# Mutating a nanobody against phosphoglycolate phosphatase

The target is phosphoglycolate phosphatase from Pseudomonadota.

Target sequence: MTLDLRLVRAVAFDLDGTLVDSAPDIQHALNEALKNEGLQYFDLDQVRGWIGDGPDMLIARALAHQGLNDAEDELRTRLRRWFDAATLAAPLAGGTVYPGIVDLVAGLHRLLPMVAVTNKPTPLARAVLDAAGVLPFLDGVHGADAPALRKPAPAMLLAASERLGVQPRQMLMVGDSEPDMRSAQAAGCPAMLVTWGYGHEKLGGWPDSQRVASPNTCCRRCARRAPAANRFATPRRPSCPLAEGPPSRSS

Starting nanobody, numbered sequentially from its first residue: QVQLQESGGGLVQAGGSLRLSCAASGNIFSTSPRGWYRQAPGKERELVAGIDRRDSTDYADSVKGRFTISRDNAKNTVYLQMNSLKPEDTAVYYCAVPGLGGSLFDPSPLYWGQGTQVTVSS

Computed backbone of the complex, before any changes:
């Protein structure tokens, strides 16, 4: 499928590795949960490799890595409760919003509806998005509140499409990892892989038409980040000399 | 695809009023942003007024207080009420819809109407 941004009427964003660099906060929340249960801690590089499938899978990987594959459900439930509490207490204390993201979403907010679509559970996702200053610009947050919702399943994207009143082919999925791209393919959504997050390197065999590395502009010398404020409310003639102009016909 | 139809232009004496309409059809939401631009003979096209997805409006300094942009979502139509018209307002007026264009990070106008002539005689 050739990506044509002209057909896009809504945007769905992944959260971790796309909007925010949240790995330090995820590590902190995991290690607080492990500490409260007297278990081994993990460093940032290890935890970063486990991000993307939600906190239950993160905990499962942490338990497996210390020989506790058959841990009781009660322990897993307590670890999840500790993890969620630590996340809510400090949703983005160590992490950061990727440069340009707040300006991007503030500008797009005036143009078209946007949602977050993430394997992070909805309450945790909302807390992180609020701390990031992104939440006020979103028209919804779709977290993986049950295992069947998790990407690469298409369920959250289909629900977002229905909620926004757009067809899946009109909703662009923007993410950094394979679950994002596969979820979009399954839902019938166009997709864009960003190359500043955690998981894009594993997708070296994915089509280049679904990748973005930097802003696309009318020319390199004219490259500008679009300002967030009022560009869409007060469109001006393009400042780039190569930008498309309106027709100059007289009636 | 998106189609924009301007109407309401014409000849009017200075001090008079005109109301331009921009009806949109095709693959576009009624709440999508709209802009009005104008191009006088021999001049570059300039923004006149805009209304965004959230109904926030903005105006060029030269028309502020005289022109009003408004929207009727039921008719998928945007209006430009032009009062106290001056000969300097003589131009072809174009409706435009901004969008993503060629980049997620650099939205630009994607669709233009054919234009409607406004002529203000002194």
């Amino acid at each position: 499928m050739t990506l044509d941004l002209r057909l896009v009427r809504a945007v769905a964003f992944d959260l971790d590795g796309t909007l925010v660099d949240s790995a330090p906060d995820i590590q902190h929340a995991l290690n607080e949960a492990l500490k409260n249960e007297g278990l081994q801690y993990f460093d940032l590089d290890q935890v970063r490799g486990w991000i993307g499938d939600g906190p239950d899978m993160l905990i499962a990987r942490a338990l497996a890595h210390q020989g506790l594959n058959d841990a009781e459900d009660e322990l897993r439930t307590r670890l999840r409760r500790w993890f969620d509490a630590a996340t809510l207490a400090a949703p983005l204390a160590g992490g950061t919003v990727y440069p340009g993201i707040v300006d991007l979403v503030a500008g797009l907010h005036r143009l078209l509806p946007m949602v977050a679509v993430t394997n992070k559970p909805t309450p945790l996702a909302r807390a992180v998005l609020d701390a990031a200053g992104v939440l006020p610009f979103l028209d919804g947050v779709h977290g993986a509140d049950a295992p069947a919702l998790r990407k690469p399943a298409p369920a959250m994207l289909l629900a977002a499409s229905e909620r926004l009143g757009v067809q899946p082919r009109q909703m662009l999925m923007v993410g950094d990892s394979e679950p994002d791209m596969r979820s979009a393919q399954a839902a019938g959504c166009p997709a864009m892989l960003v190359t500043w997050g955690y998981g894009h390197e594993k997708l070296g065999g994915w089509p280049d038409s679904q990748r973005v590395a930097s802003p696309n502009t009318c020319c390199r010398r004219c490259a500008r980040r679009a300002p967030a404020a009022n560009r869409f409310a007060t469109p001006r003639r393009p400042s780039c000399p190569l930008a498309e102009g309106p027709p100059s016909r007289s009636s | 695809q998106v189609q924009l139809q301007e109407s309401g232009g014409g000849l009017v004496q200075a001090g008079g009023s005109l109301r331009l309409s921009c009806a949109a059809s095709g693959n576009i939401f009624s709440t999508s942003p709209r802009g009005w631009y104008r191009q006088a003979p021999g001049k570059e096209r300039e923004l006149v007024a805009g209304i965004d997805r959230r109904d926030s409006t903005d105006y060029a300094d030269s028309v502020k207080g005289r022109f009003t942009i408004s929207r009727d979502n039921a008719k998928n139509t945007v209006y430009l009420q032009m009062n106290s018209l001056k000969p300097e307002d003589t131009a072809v007026y174009y409706c435009a819809v901004p969008g993503l264009g060629g980049s997620l990070f650099d939205p630009s106008p994607l669709y233009w109407g054919q234009g409607t002539q406004v002529t203000v005689s002194s």

Every structure and every binding outcome described here was computed by a model; none was measured in an experiment.

## R53→D, S103→T and L104→E

The starting nanobody was the first reference. This variant changed one CDR2 residue and two in CDR3. R53 was the busiest of them. Its side chain hydrogen-bonded to the backbone of target H109 and formed a salt bridge with target D139, its backbone paired with that of target R110, and it packed against target R110, L111, L112 and P113. S103 only grazed target L5 and P215, while the binder's L104 packed on target M192.

What happened to predicted binding with these three mutations is that it went down, by a large margin, and the reference stayed. The model settled on no reliable pose, so there are no new contacts to read. A likely contributor is charge: an aspartate at 53 would swap attraction to target D139 for repulsion. The mutations came together, though, so their shares cannot be separated.

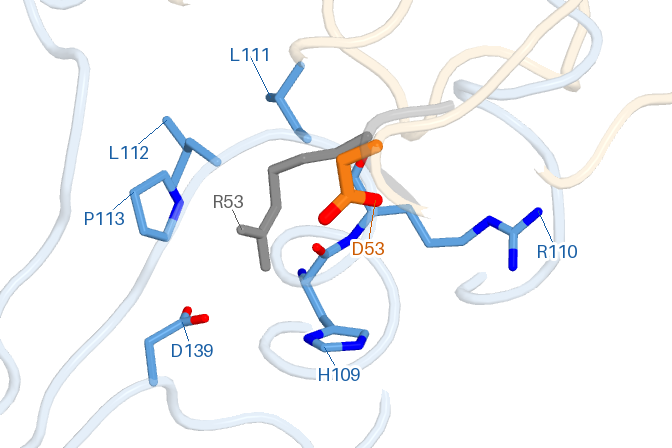
R53→D, with the variant laid onto the earlier design's pose: old side chain gray, new one orange, and target residues H109, R110, L111, L112, P113 and D139 blue. Throughout, dashed lines are the polar contacts of just the one model drawn; the text counts only contacts that most of the models share.

## D52→F

D52, also in CDR2, packed against target R110, on a helix, and formed a salt bridge with it. The mutation replaced this small acid with a large, uncharged aromatic ring.

The effect of D52→F on predicted binding was strongly negative, and the reference was kept. Again no trustworthy pose emerged. The simplest inference is that target R110 lost its oppositely charged partner, which phenylalanine cannot replace.

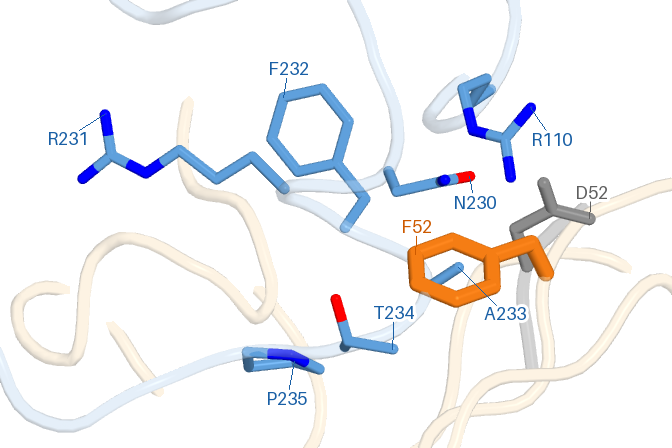
D52→F, with the variant laid onto the earlier design's pose, near target residues R110, N230, R231, F232, A233, T234 and P235.

## G101→S

G101 sits in CDR3, where it made only slight contact with target L5 and R6. Serine adds a small polar side chain.

What G101→S did to predicted binding was leave it about as it was, and the reference did not change. S101 still made only slight contact, now with target R6 alone. The pose shifted, and the binder's P33, Y37 and L47 all gained contacts with target F232: packing from P33 and L47, and a hydrogen bond from the Y37 side chain to the F232 backbone. These gains brought no predicted advantage, and the contacts don't show why.

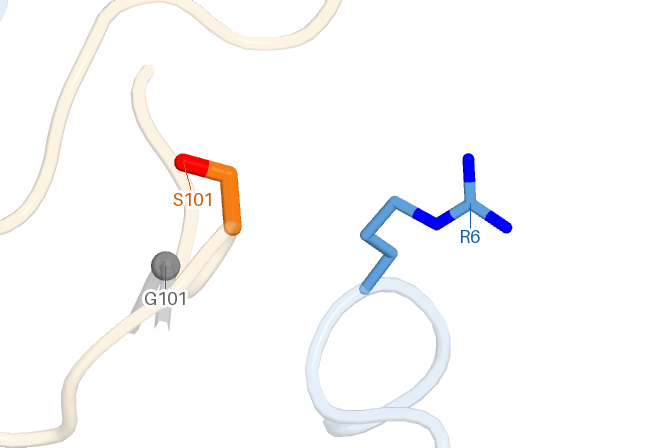
G101→S in CDR3, with target residue R6.

## P107→S

P107, toward the end of CDR3, packed on target L111, a nonpolar helix residue. Serine is smaller and carries a hydroxyl group.

P107→S vs. the reference, in predicted binding: advantage to the reference, which was retained. The model gave no dependable placement for S107. A small polar side chain is probably a poor substitute for proline against a leucine.

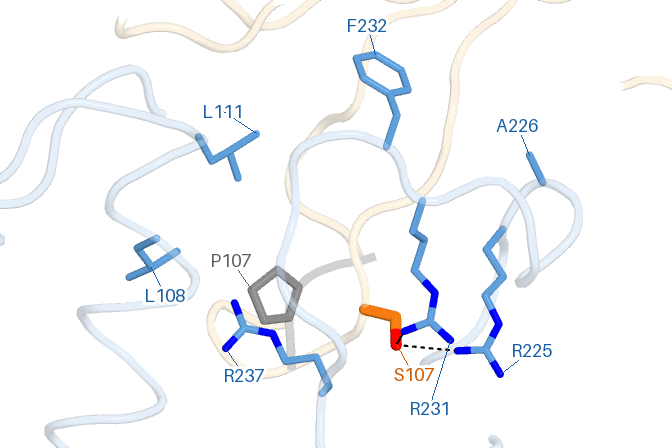
P107→S, with target residues L108, L111, R225, A226, R231, F232 and R237.

## P107→G

The same position was then tested with glycine, which has no side chain beyond a hydrogen. The contact at stake was again the packing of P107 on target L111.

Per the model, P107→G probably impaired recognition of the target, and severely; the reference remained in place. No reliable pose was available to compare. The inference matches the one for serine: this spot needs nonpolar bulk facing target L111, and glycine offers none.

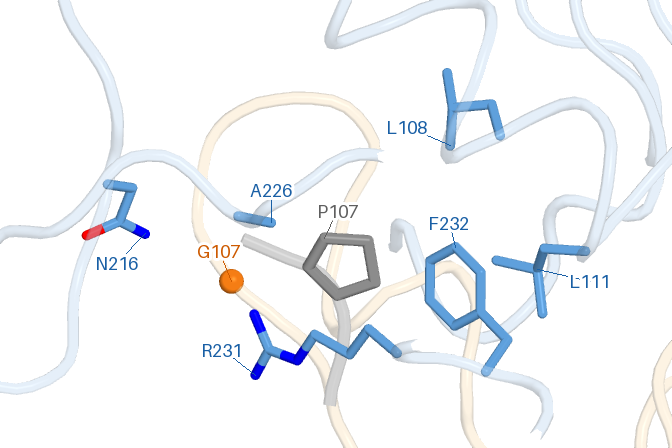
P107→G, with the variant laid onto the earlier design's pose, near target residues L108, L111, N216, A226, R231 and F232.

## D52→S, R53→I and G99→W

This variant changed both charged CDR2 residues and one glycine in CDR3. D52 held its salt bridge with target R110. R53 had its salt bridge with target D139, its hydrogen bonds to target H109 and R110, and its packing across target R110 to P113. G99 only brushed target L111.

The binder with these three mutations was predicted to underperform the reference by a wide margin, so it was not carried forward. The model found no firm pose. Serine and isoleucine are both uncharged, so neither salt bridge could form, which may account for much of the loss. The effect of the tryptophan at 99 cannot be isolated.

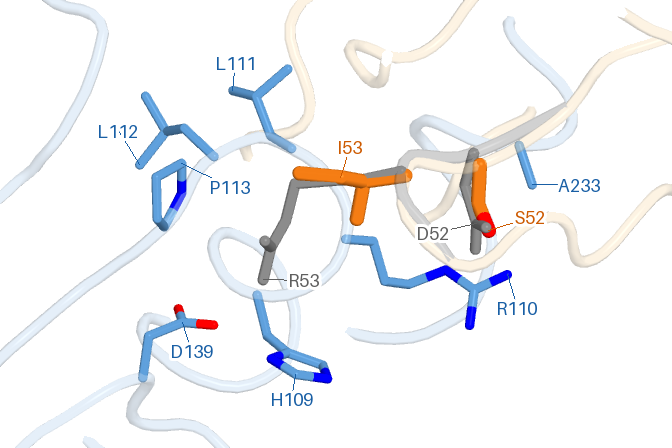
R53→I and D52→S, with the variant laid onto the earlier design's pose, near target residues H109, R110, L111, L112, P113, D139 and A233.

## F29→L

F29, in CDR1, packed on target R9 and V166, both in loops. Leucine is still nonpolar but is smaller and not aromatic.

What happened to predicted binding with F29→L is that it went up, and this variant became the new reference. L29 packed on target P113 and V166. The pose shifted, bringing the binder's P33 onto target F232 and P109 onto target A233. A compact aliphatic side chain may simply suit this nonpolar patch better, though the shift makes it hard to say how much came from residue 29 itself.

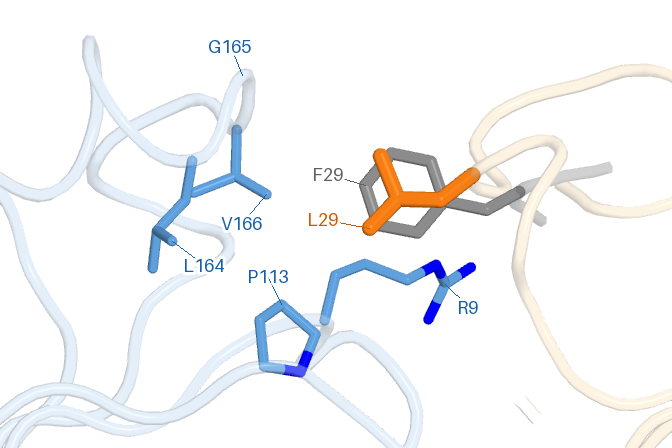
F29→L in CDR1, with target residues R9, P113, L164, G165 and V166.

## P33→G, D58→R and G101→L

In the new reference, P33 of CDR1 packed on target L111 and F232. D58 of CDR2 lightly touched target A229, and G101 of CDR3 did the same with target L5 and R6.

The effect of this trio on predicted binding was strongly negative, and the reference held. There was no credible pose from which to read contacts. Losing the proline side chain would remove nonpolar contact with target L111 and F232, a plausible part of the cause, but no single mutation can be blamed.

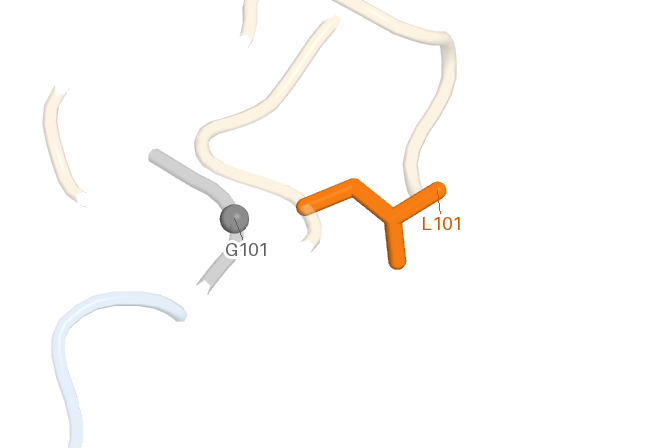
G101→L, with the variant laid onto the earlier design's pose; no target residue is close enough to be drawn.

## N27→Q, D58→L and L100→I

The backbone of N27, in CDR1, hydrogen-bonded to target R9. D58 made its light contact with target A229. L100, in CDR3, packed into a nonpolar group made up of target L5, V8 and L112.

What these mutations did to predicted binding was weaken it, so the reference stayed. Yet the contacts looked as good as before, or better. The backbone of Q27 hydrogen-bonded to both target R9 and Q170, L58 packed on target F232, and I100 kept all three of leucine's partners. The contacts do not explain this loss.

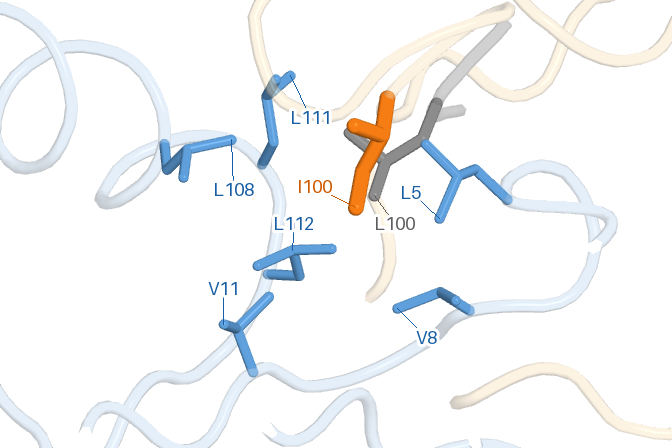
L100→I, with target residues L5, V8, V11, L108, L111 and L112.

## R54→S

R54, next to R53 in CDR2, packed on target H109. Serine is far shorter and has no charge.

R54→S vs. the reference, in predicted binding: advantage to the reference, which was kept. S54 barely reached target H109. The likely reason is size, since the shorter side chain gave up most of the packing.

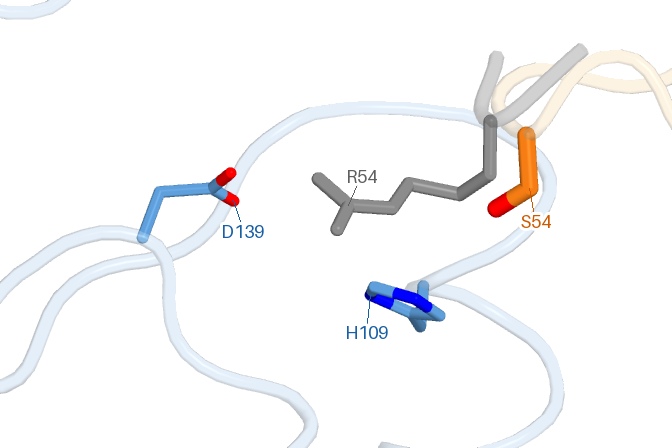
R54→S in CDR2, with target residues H109 and D139.

## G50→V, D58→Y and L100→Y

G50 had no steady contact with the target, and D58 had only its slight one with target A229. L100 packed on target L5, V8 and L112.

Per the model, this combination probably impaired recognition of the target, by a large margin, and the reference was unchanged. The pose shifted. Y100 left its old partners for target L108 and L111, while V50 and Y58 made no steady contact. N27 gained a hydrogen bond to target Q170 and the binder's L104 packed on target L108, but P98 lost target L111. Tyrosine is bulkier than leucine and carries a hydroxyl group, so it may not fit the nonpolar site that L100 filled. The other two mutations could also have contributed.

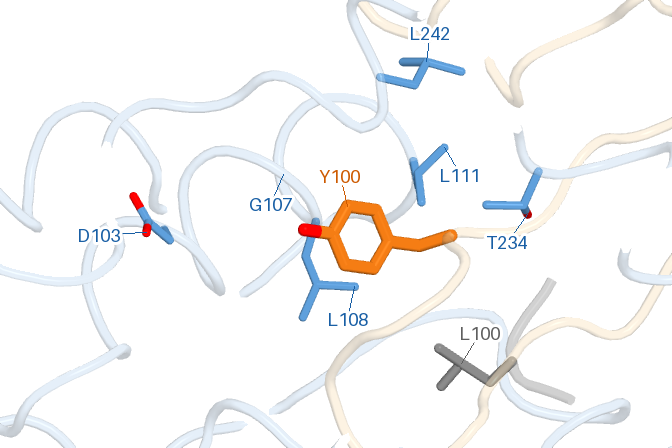
L100→Y, with the old binder laid onto the new pose, near target residues D103, G107, L108, L111, T234 and L242.

## P107→I

Position 107 was now given isoleucine, a larger, branched nonpolar side chain. As before, P107 packed on target L111.

The binder with P107→I was predicted to outbind the reference, and it became the new one. I107 kept the packing on target L111. Elsewhere in CDR3, the binder's L104 gained packing on the target's own L104, and F105 gained packing on target N216. Together with the serine and glycine results, this suggests that position 107 favors nonpolar bulk.

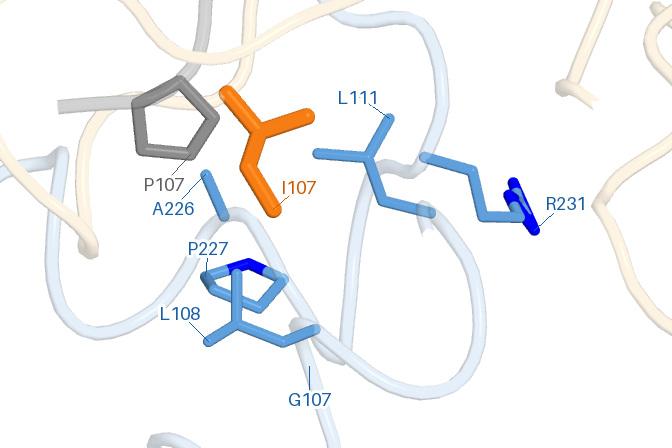
P107→I, with target residues G107, L108, L111, A226, P227 and R231.

## N27→F, P98→L and G101→L

N27 hydrogen-bonded to target R9 through its backbone and to target Q170. P98, in CDR3, packed on target L111 and F232, and G101 just touched target L5. All three mutations introduced larger nonpolar side chains.

What happened to predicted binding with this trio is that it went up, and the variant became the reference. F27 kept the backbone hydrogen bond to target R9 and packed on target L7, R9 and Q170. L98 packed on target F232, and L101 on target R6. In CDR2, D52 added a salt bridge with target R231, S56 a hydrogen bond to the same arginine, and D58 packing on target F232. Greater nonpolar contact is a reasonable explanation, but the credit belongs to the group.

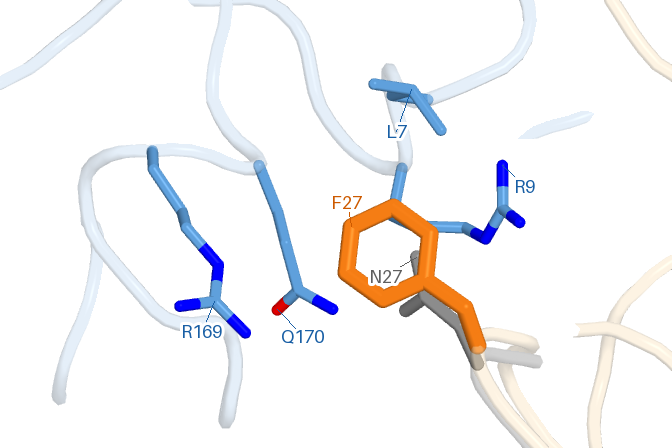
N27→F in CDR1, with target residues L7, R9, R169 and Q170.

## R53→W

R53 still had its full set of contacts: the salt bridge with target D139, hydrogen bonds to target H109 and R110, and packing on target R110 through P113. Tryptophan tests whether a large aromatic can do the same work.

The effect of R53→W on predicted binding was negative, and the reference was retained. W53 was well engaged, packing on target R110, L111, L112, P113 and D139, with side-chain hydrogen bonds to the backbones of target H109 and L112. But the pose shifted, and F27's backbone bond to target R9 and the links from D52 and S56 to target R231 were lost. The likely reason is that uncharged tryptophan cannot form the salt bridge with target D139.

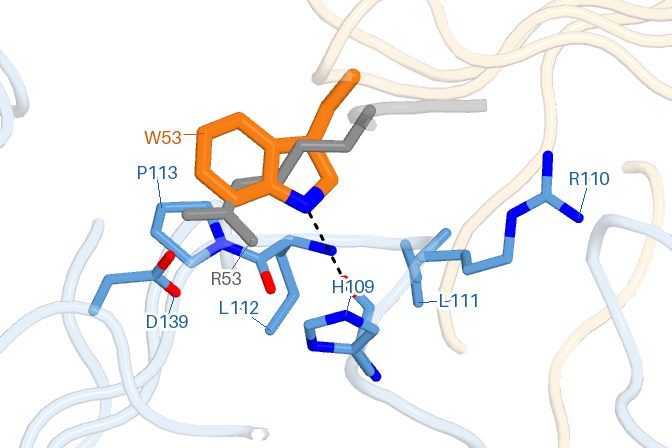
R53→W, with target residues H109, R110, L111, L112, P113 and D139.

## L101→Y

L101, introduced with F27 and L98, packed on target R6. Tyrosine is larger, aromatic and partly polar.

What L101→Y did to predicted binding was leave it about as it was, and the reference stayed. Y101 packed on target R6 just as leucine had. Either side chain apparently offers enough surface for this contact.

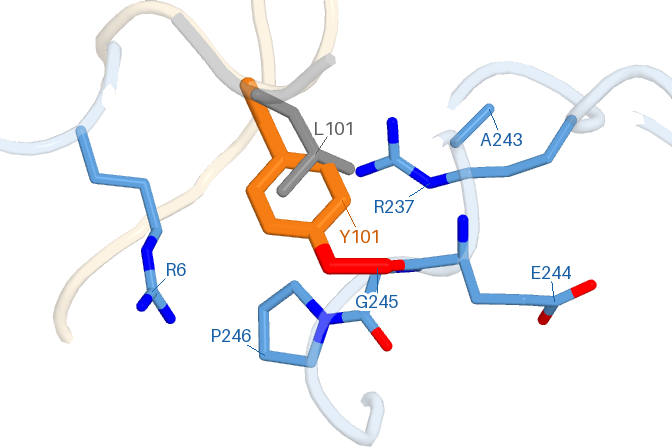
L101→Y, with target residues R6, R237, A243, E244, G245 and P246.

## D52→N

By now D52 packed on target R110 and F232 and formed salt bridges with both R110 and R231 of the target. Asparagine is nearly the same size but neutral, so this mutation largely isolates the charge.

D52→N vs. the reference, in predicted binding: advantage to the reference, which was kept. N52 still packed on target R110 and F232, and R54 gained a hydrogen bond to target H109, but both salt bridges were gone. The negative charge itself therefore seems to matter here.

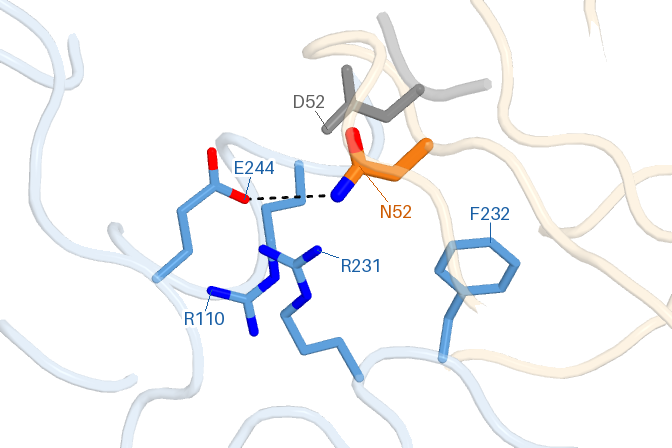
D52→N, with target residues R110, R231, F232 and E244.

## The final design

The best design carries F27, L29, L98, L101 and I107, and is predicted to bind far better than the starting nanobody. Its modelled interface is confident.

Final sequence: QVQLQESGGGLVQAGGSLRLSCAASGFILSTSPRGWYRQAPGKERELVAGIDRRDSTDYADSVKGRFTISRDNAKNTVYLQMNSLKPEDTAVYYCAVLGLLGSLFDISPLYWGQGTQVTVSS

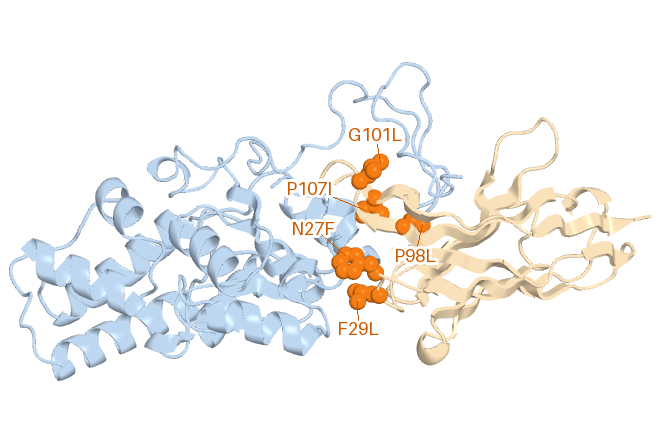
The whole final complex, with the target pale blue, the binder pale orange, and the side chains that differ from the start shown as orange spheres.

## What this target wants from a binder

The predictions favor a charged CDR2 flanked by nonpolar side chains from CDR1 and CDR3.

Position 52 calls for a negative charge facing target R110 and R231: phenylalanine and asparagine each lost on their own. Position 53 calls for arginine, which reaches target D139 and the H109 to P113 stretch. Tryptophan lost there despite good packing, and aspartate and isoleucine appeared only in losing groups. At 54, arginine is favored over the shorter serine.

Position 107 wants nonpolar bulk against target L111. Isoleucine was favored over proline, and serine and glycine both fell short. At 29, leucine was favored over phenylalanine.

Other lessons are less certain. Phenylalanine at 27 and leucine at 98 helped as part of a group that also brought leucine to 101. Position 101 itself looks tolerant, since serine matched glycine and tyrosine matched leucine. Leucine at 100 and proline at 33 are sensible to keep, but their replacements were tested only in groups.

The main things to avoid are removing the CDR2 charges and shrinking the side chain at 107. A longer list of contacts is also no guarantee, since some variants gained contacts without any predicted gain in binding.